The target was a STAS domain-containing protein from Streptomyces: MPDFTVTAVHHLDGTVIAVTGELDIRTCPRVEEATAVLPVGNKTLHLDLSGVSFMDSMGLNLLLRLRNRIHGSGGHLVLAGVQAQPCAVLRLTEAHALFDITCTTDGLIGSAH

The starting design was a 66-residue minibinder: SSLSPRDRAKAIEVLDLLSDFAKGEYSPEEVLEMIKELAEDNPELIEKAIDLFPEFAKRRERRRRN

The site combined a largely hydrophobic helical surface of the target, including L60, A88, V89, L92 and T93, with loops bearing F54 and the charged residues E22, D24, R26, D56 and E94. The binder approached it with its first and third helices and its N-terminal loop. All structures and all gains, losses and ties described here were computed, not measured. Each round mutated the incumbent, the best design up to that point.

Round 1 introduced L3N/F56I, and against the starting design this variant was predicted to be a far weaker binder. In the N-terminal loop, L3 had packed on target E94 and made a backbone hydrogen bond to it, whereas asparagine only grazed it. In helix 3, F56 had rested on target F54 and D56, whereas isoleucine scarcely reached F54. Either loss could have been responsible.

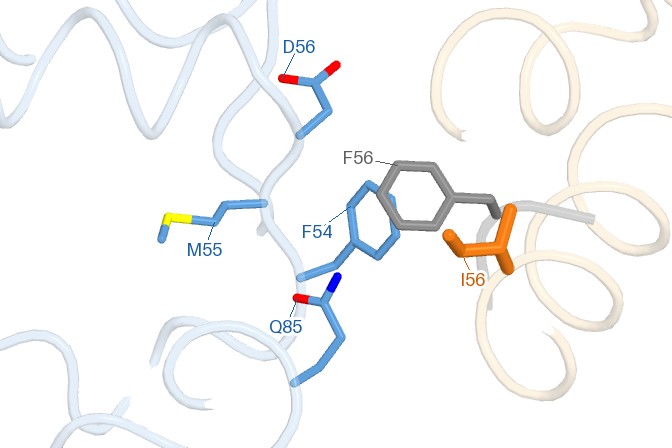
F56I beside target F54, M55, D56 and Q85, with the old side chain gray, the new one orange and the target's residues blue. These views use one predicted model apiece and draw its polar contacts as dashes; the description keeps to bonds found in a majority of the models.

In round 2, adding L15Q was expected to make binding much weaker. From helix 1, L15 had packed against target S57, L60, V89, L92 and T93, and with glutamine no reliable pose emerged. A polar amide was probably a poor occupant for this mostly nonpolar patch.

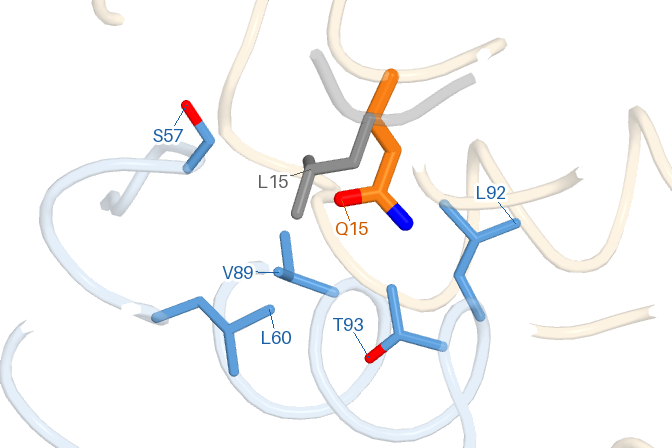
L15Q laid onto the earlier pose, among target S57, L60, V89, L92 and T93.

When F56Y was made in round 3, predicted binding fell sharply. Tyrosine kept the contact with target F54 but lost that with D56, and binder L3, L15 and S19 each gave up an interaction. The space around the ring apparently could not accommodate an added hydroxyl without disturbing the wider fit.

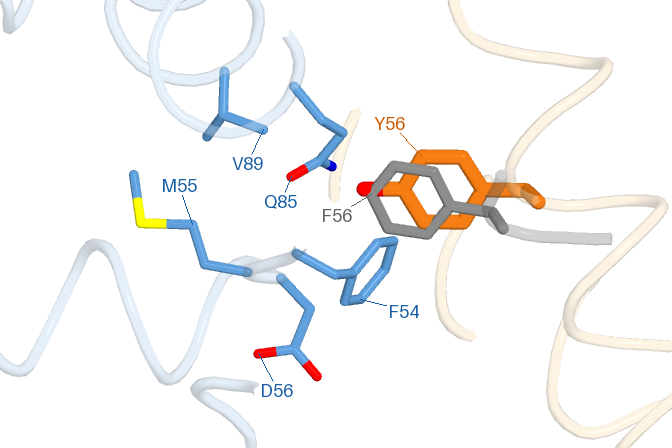
F56Y near target F54, D56, Q85 and V89.

As for E55F in round 4, the variant was modelled to bind about as well as the incumbent. E55, in helix 3, had packed on target Q85. Phenylalanine did so too and reached A84, while binder L3 lost its hydrogen bond to target E94. The extra surface brought no net gain, and the starting design stayed.

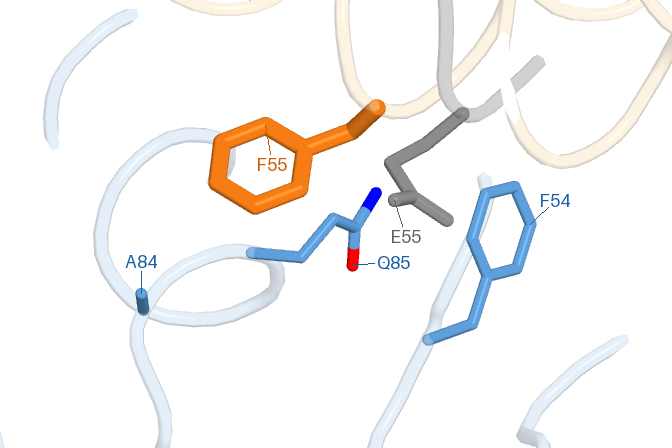
E55F beside target F54, A84 and Q85.

Compared with the incumbent, the A49E variant of round 5 was predicted to be much the weaker binder. The helix 3 alanine had only brushed target L92, and glutamate packed against it. Pressing a carboxylate onto a leucine probably cost more in lost hydration than the contact returned.

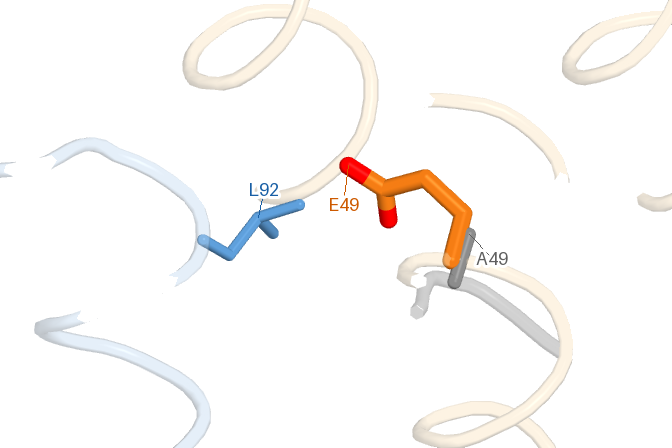
A49E next to target L92.

In round 6, E55L was expected to weaken binding. Leucine touched target A84 and Q85, just as phenylalanine had. Elsewhere new salt bridges formed, but binder L15 lost target L60, binder L52 lost target V89, and binder S19 lost its hydrogen bond to the backbone of target S57. The local contacts did not explain why leucine fared worse than phenylalanine.

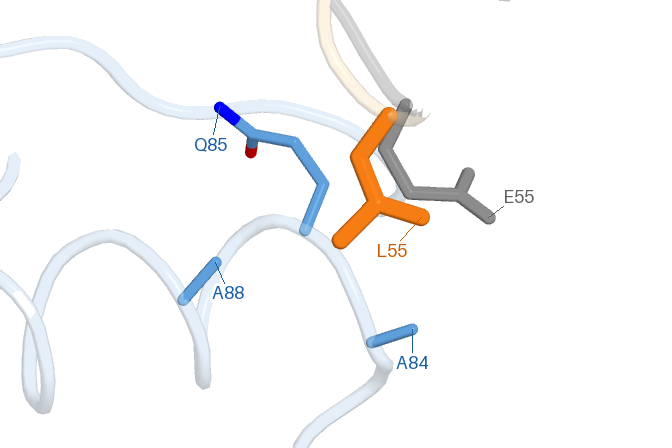
E55L near target A84, Q85 and A88, with the old binder laid onto the new pose.

With S1Y/L52S in round 7, computed binding went down. The N-terminal serine had hardly met the target, and tyrosine gained a hydrogen bond to the backbone of target T93 and packing on A95 and L98. In helix 3, however, L52 had covered target A88, V89 and L92, while serine merely skimmed A88. That loss of hydrophobic packing was the likelier cause, though the mutations were not separated.

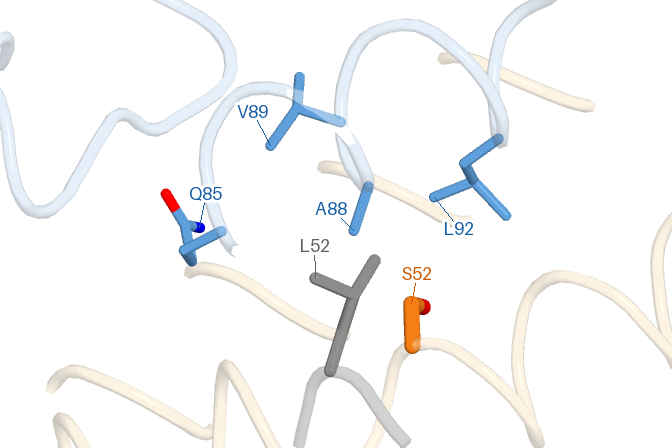
L52S facing target Q85, A88, V89 and L92.

Round 8 tested R8Y, which was predicted to bind much like the incumbent and was not kept. The helix 1 arginine had hydrogen-bonded to the backbone of target T93, and tyrosine packed on that residue instead. The pose shifted, weakening the contacts of binder L3, L15 and S19 but bringing binder V14 onto target L92 and binder A22 onto target F54. These changes seemed to cancel.

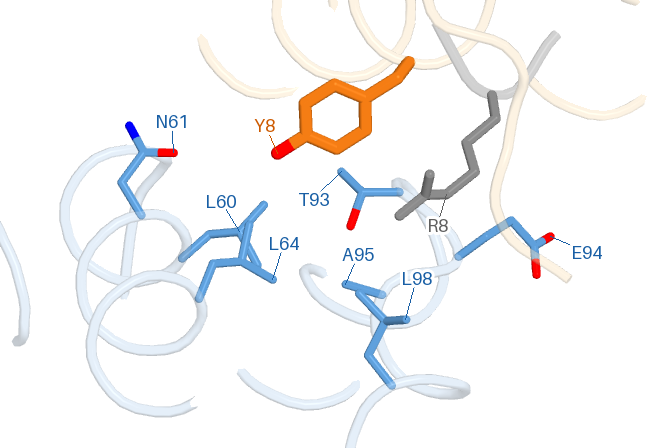
R8Y near target L60, T93, E94, A95 and L98.

Relative to the incumbent, L52M/F56I in round 9 gave a far weaker predicted binder. Methionine preserved leucine's packing on target A88, V89 and L92, but isoleucine again made only glancing contact with target F54. Suspicion therefore fell on the missing aromatic ring, although L52M was not tested alone.

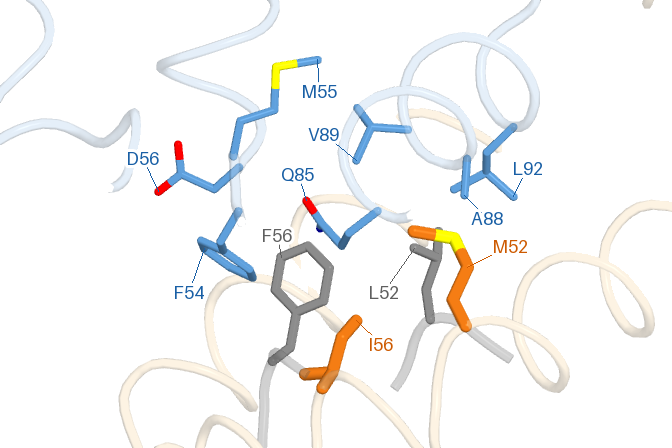
L52M/F56I against target F54, D56, A88, V89 and L92.

In round 10, adding R59K was expected to make binding tighter. The helix 3 arginine had packed on target E22 and F54 and formed a salt bridge with E22. Lysine retained these interactions and also paired with target D24, while binder S19 gained packing on target D56. Its compact charged tip may have fitted between the carboxylates better than arginine's broad guanidinium group. The R59K design became the incumbent.

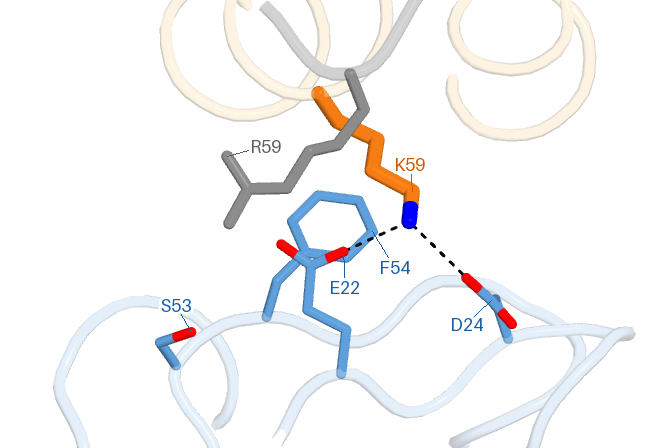
R59K beside target E22, D24, S53 and F54.

When L52N was made on this background in round 11, predicted binding dropped steeply. Leucine had lain across target A88, V89 and L92, and the asparagine variant could not be placed with confidence. The two side chains are similar in size, so polarity was the probable fault.

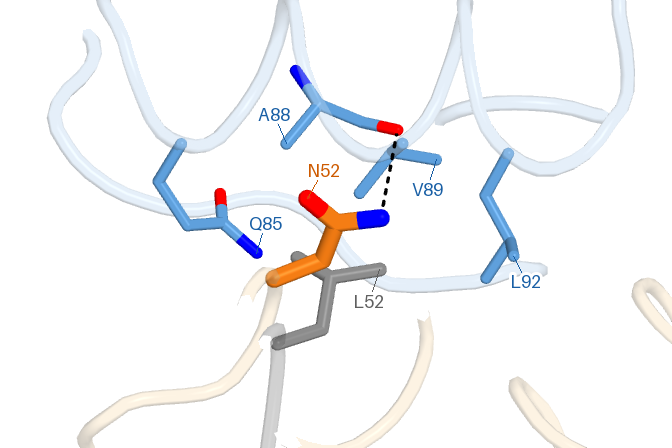
L52N near target Q85, A88, V89 and L92.

The S19A/F56Y variant of round 12 was modelled to bind far more loosely. In helix 1, S19 had packed on target D56 and hydrogen-bonded to both the backbone and side chain of S57. Alanine, lacking the hydroxyl, held no lasting contact, and tyrosine again kept target F54 but not D56. Since F56Y had already been damaging alone, the cost of S19A remained unknown.

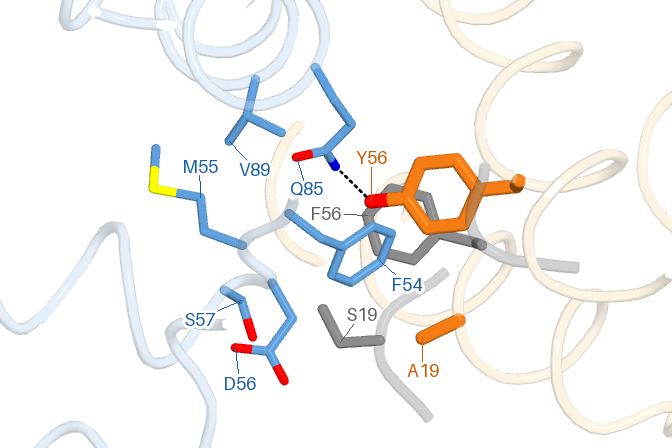
S19A/F56Y near target F54, M55, D56 and S57.

Against the incumbent, A11W/D16S in round 13 was predicted to be a much weaker binder. Both positions lay in helix 1, where A11 had packed on target T93 and D16 had hydrogen-bonded to target S57. The variant had no dependable pose. Tryptophan may have been too bulky for an alanine's space, but a contribution from D16S could not be excluded.

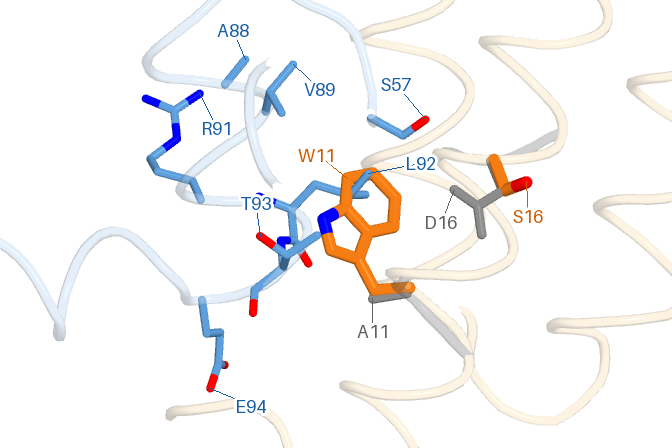
A11W/D16S laid onto the earlier pose, near target S57, L92, T93 and E94.

In round 14, F56L was expected to weaken binding greatly. Where phenylalanine had met target F54 and D56, leucine found no stable contact. The binder shifted, and new interactions with target R91 and E94 did not make up for the change. Hydrophobicity alone seemed insufficient here, and the reach and flat face of the ring probably mattered.

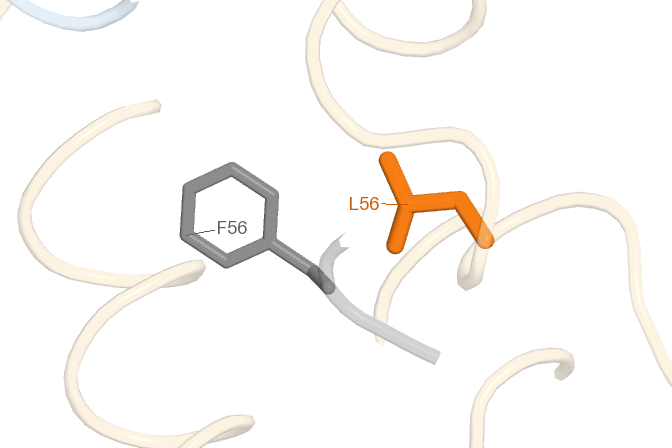
F56L with the old binder laid onto the new pose and no target residue close enough to be drawn.

With L3Y/A57I in round 15, computed binding went up. Tyrosine kept leucine's packing and backbone hydrogen bond with target E94 and added a hydrogen bond to the backbone of L92. Binder S1 and S2 also formed hydrogen bonds to target E94, although binder D16 lost its bond to target S57. Binder position 57, in helix 3, had no persistent target contact as either alanine or isoleucine. Better anchoring of the N-terminal loop was a plausible explanation, but an indirect effect of A57I remained possible. Both mutations joined R59K in the incumbent.

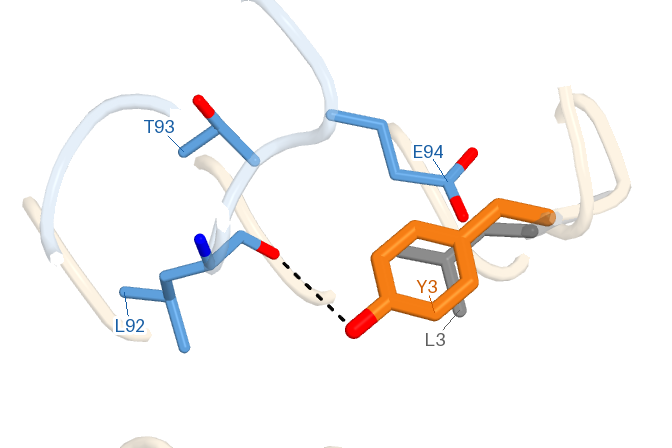
L3Y beside target L92, T93 and E94.

As for R63W in round 16, predicted binding was essentially that of the incumbent. R63, in helix 3, had sat near the like charge of target R26. Tryptophan removed that pairing and packed on target I25 and R26, while binder S2 lost a hydrogen bond to target E94. The repulsion had perhaps been mild, and the mutation was not retained.

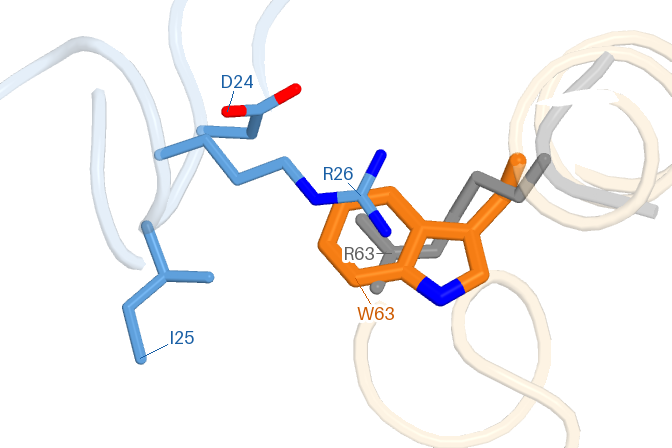
R63W next to target D24, I25 and R26.

Beside the incumbent, the S19T variant of round 17 was predicted to be an equally good binder. Threonine reproduced serine's packing on target D56 and its hydrogen bonds with S57, and binder D16 regained its bond to S57. The shared hydroxyl presumably did the same job in both, and serine stayed.

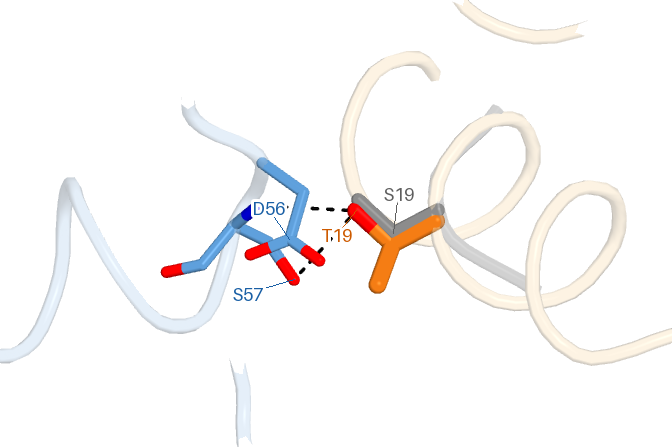
S19T beside target D56 and S57.

In round 18, adding R8H/L15H was expected to make binding far weaker. In the incumbent, R8 formed a salt bridge with target E94 and L15 filled the patch around target L60, V89 and L92. The double mutant yielded no trustworthy pose. Given the earlier results with R8Y and L15Q, a polar ring at position 15 was the likelier culprit, though neither histidine was tested singly.

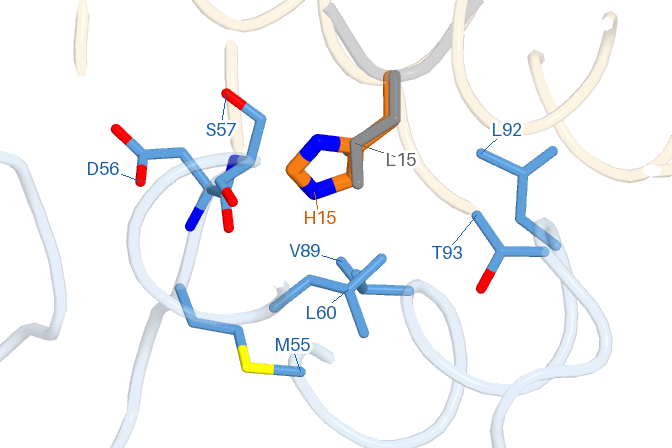
L15H laid onto the earlier pose, among target S57, L60, V89, L92 and T93.

The best design overall carried L3Y/A57I/R59K. It had a confidently modelled interface and was predicted to bind more tightly than the starting design: SSYSPRDRAKAIEVLDLLSDFAKGEYSPEEVLEMIKELAEDNPELIEKAIDLFPEFIKKRERRRRN

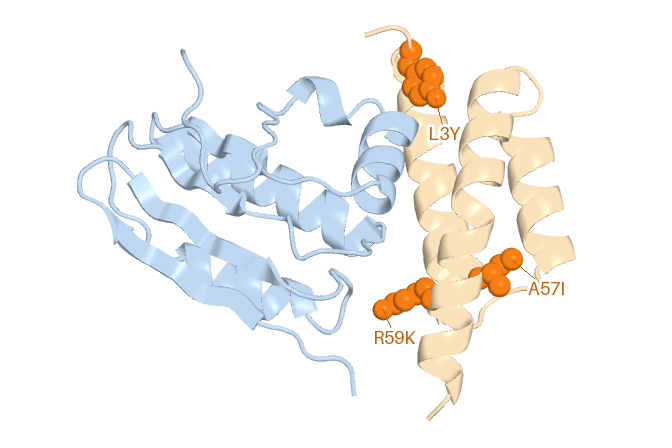
The final complex, with the target pale blue, the binder pale orange and the side chains that differ from the start as orange spheres.

The predictions favored a hydrophobic center on the binder, with leucine at positions 15 and 52 covering the target surface around V89 and L92, and phenylalanine at 56 against target F54. Around that center they favored matched polar groups: lysine at binder position 59 for target E22 and D24, and serine or threonine at 19 for target S57. Tyrosine at binder position 3, tested only together with isoleucine at 57, suited the target segment from L92 to E94.

They disfavored polar side chains at binder positions 15 and 52, glutamate at 49, and every replacement tried at 56, even tyrosine. Tryptophan at 11 was also suspect. Aromatic residues at 8, 55 and 63 were tolerated without benefit, whereas leucine at 55 was unfavorable. On this target, added contacts seemed worth having only when the central packing survived.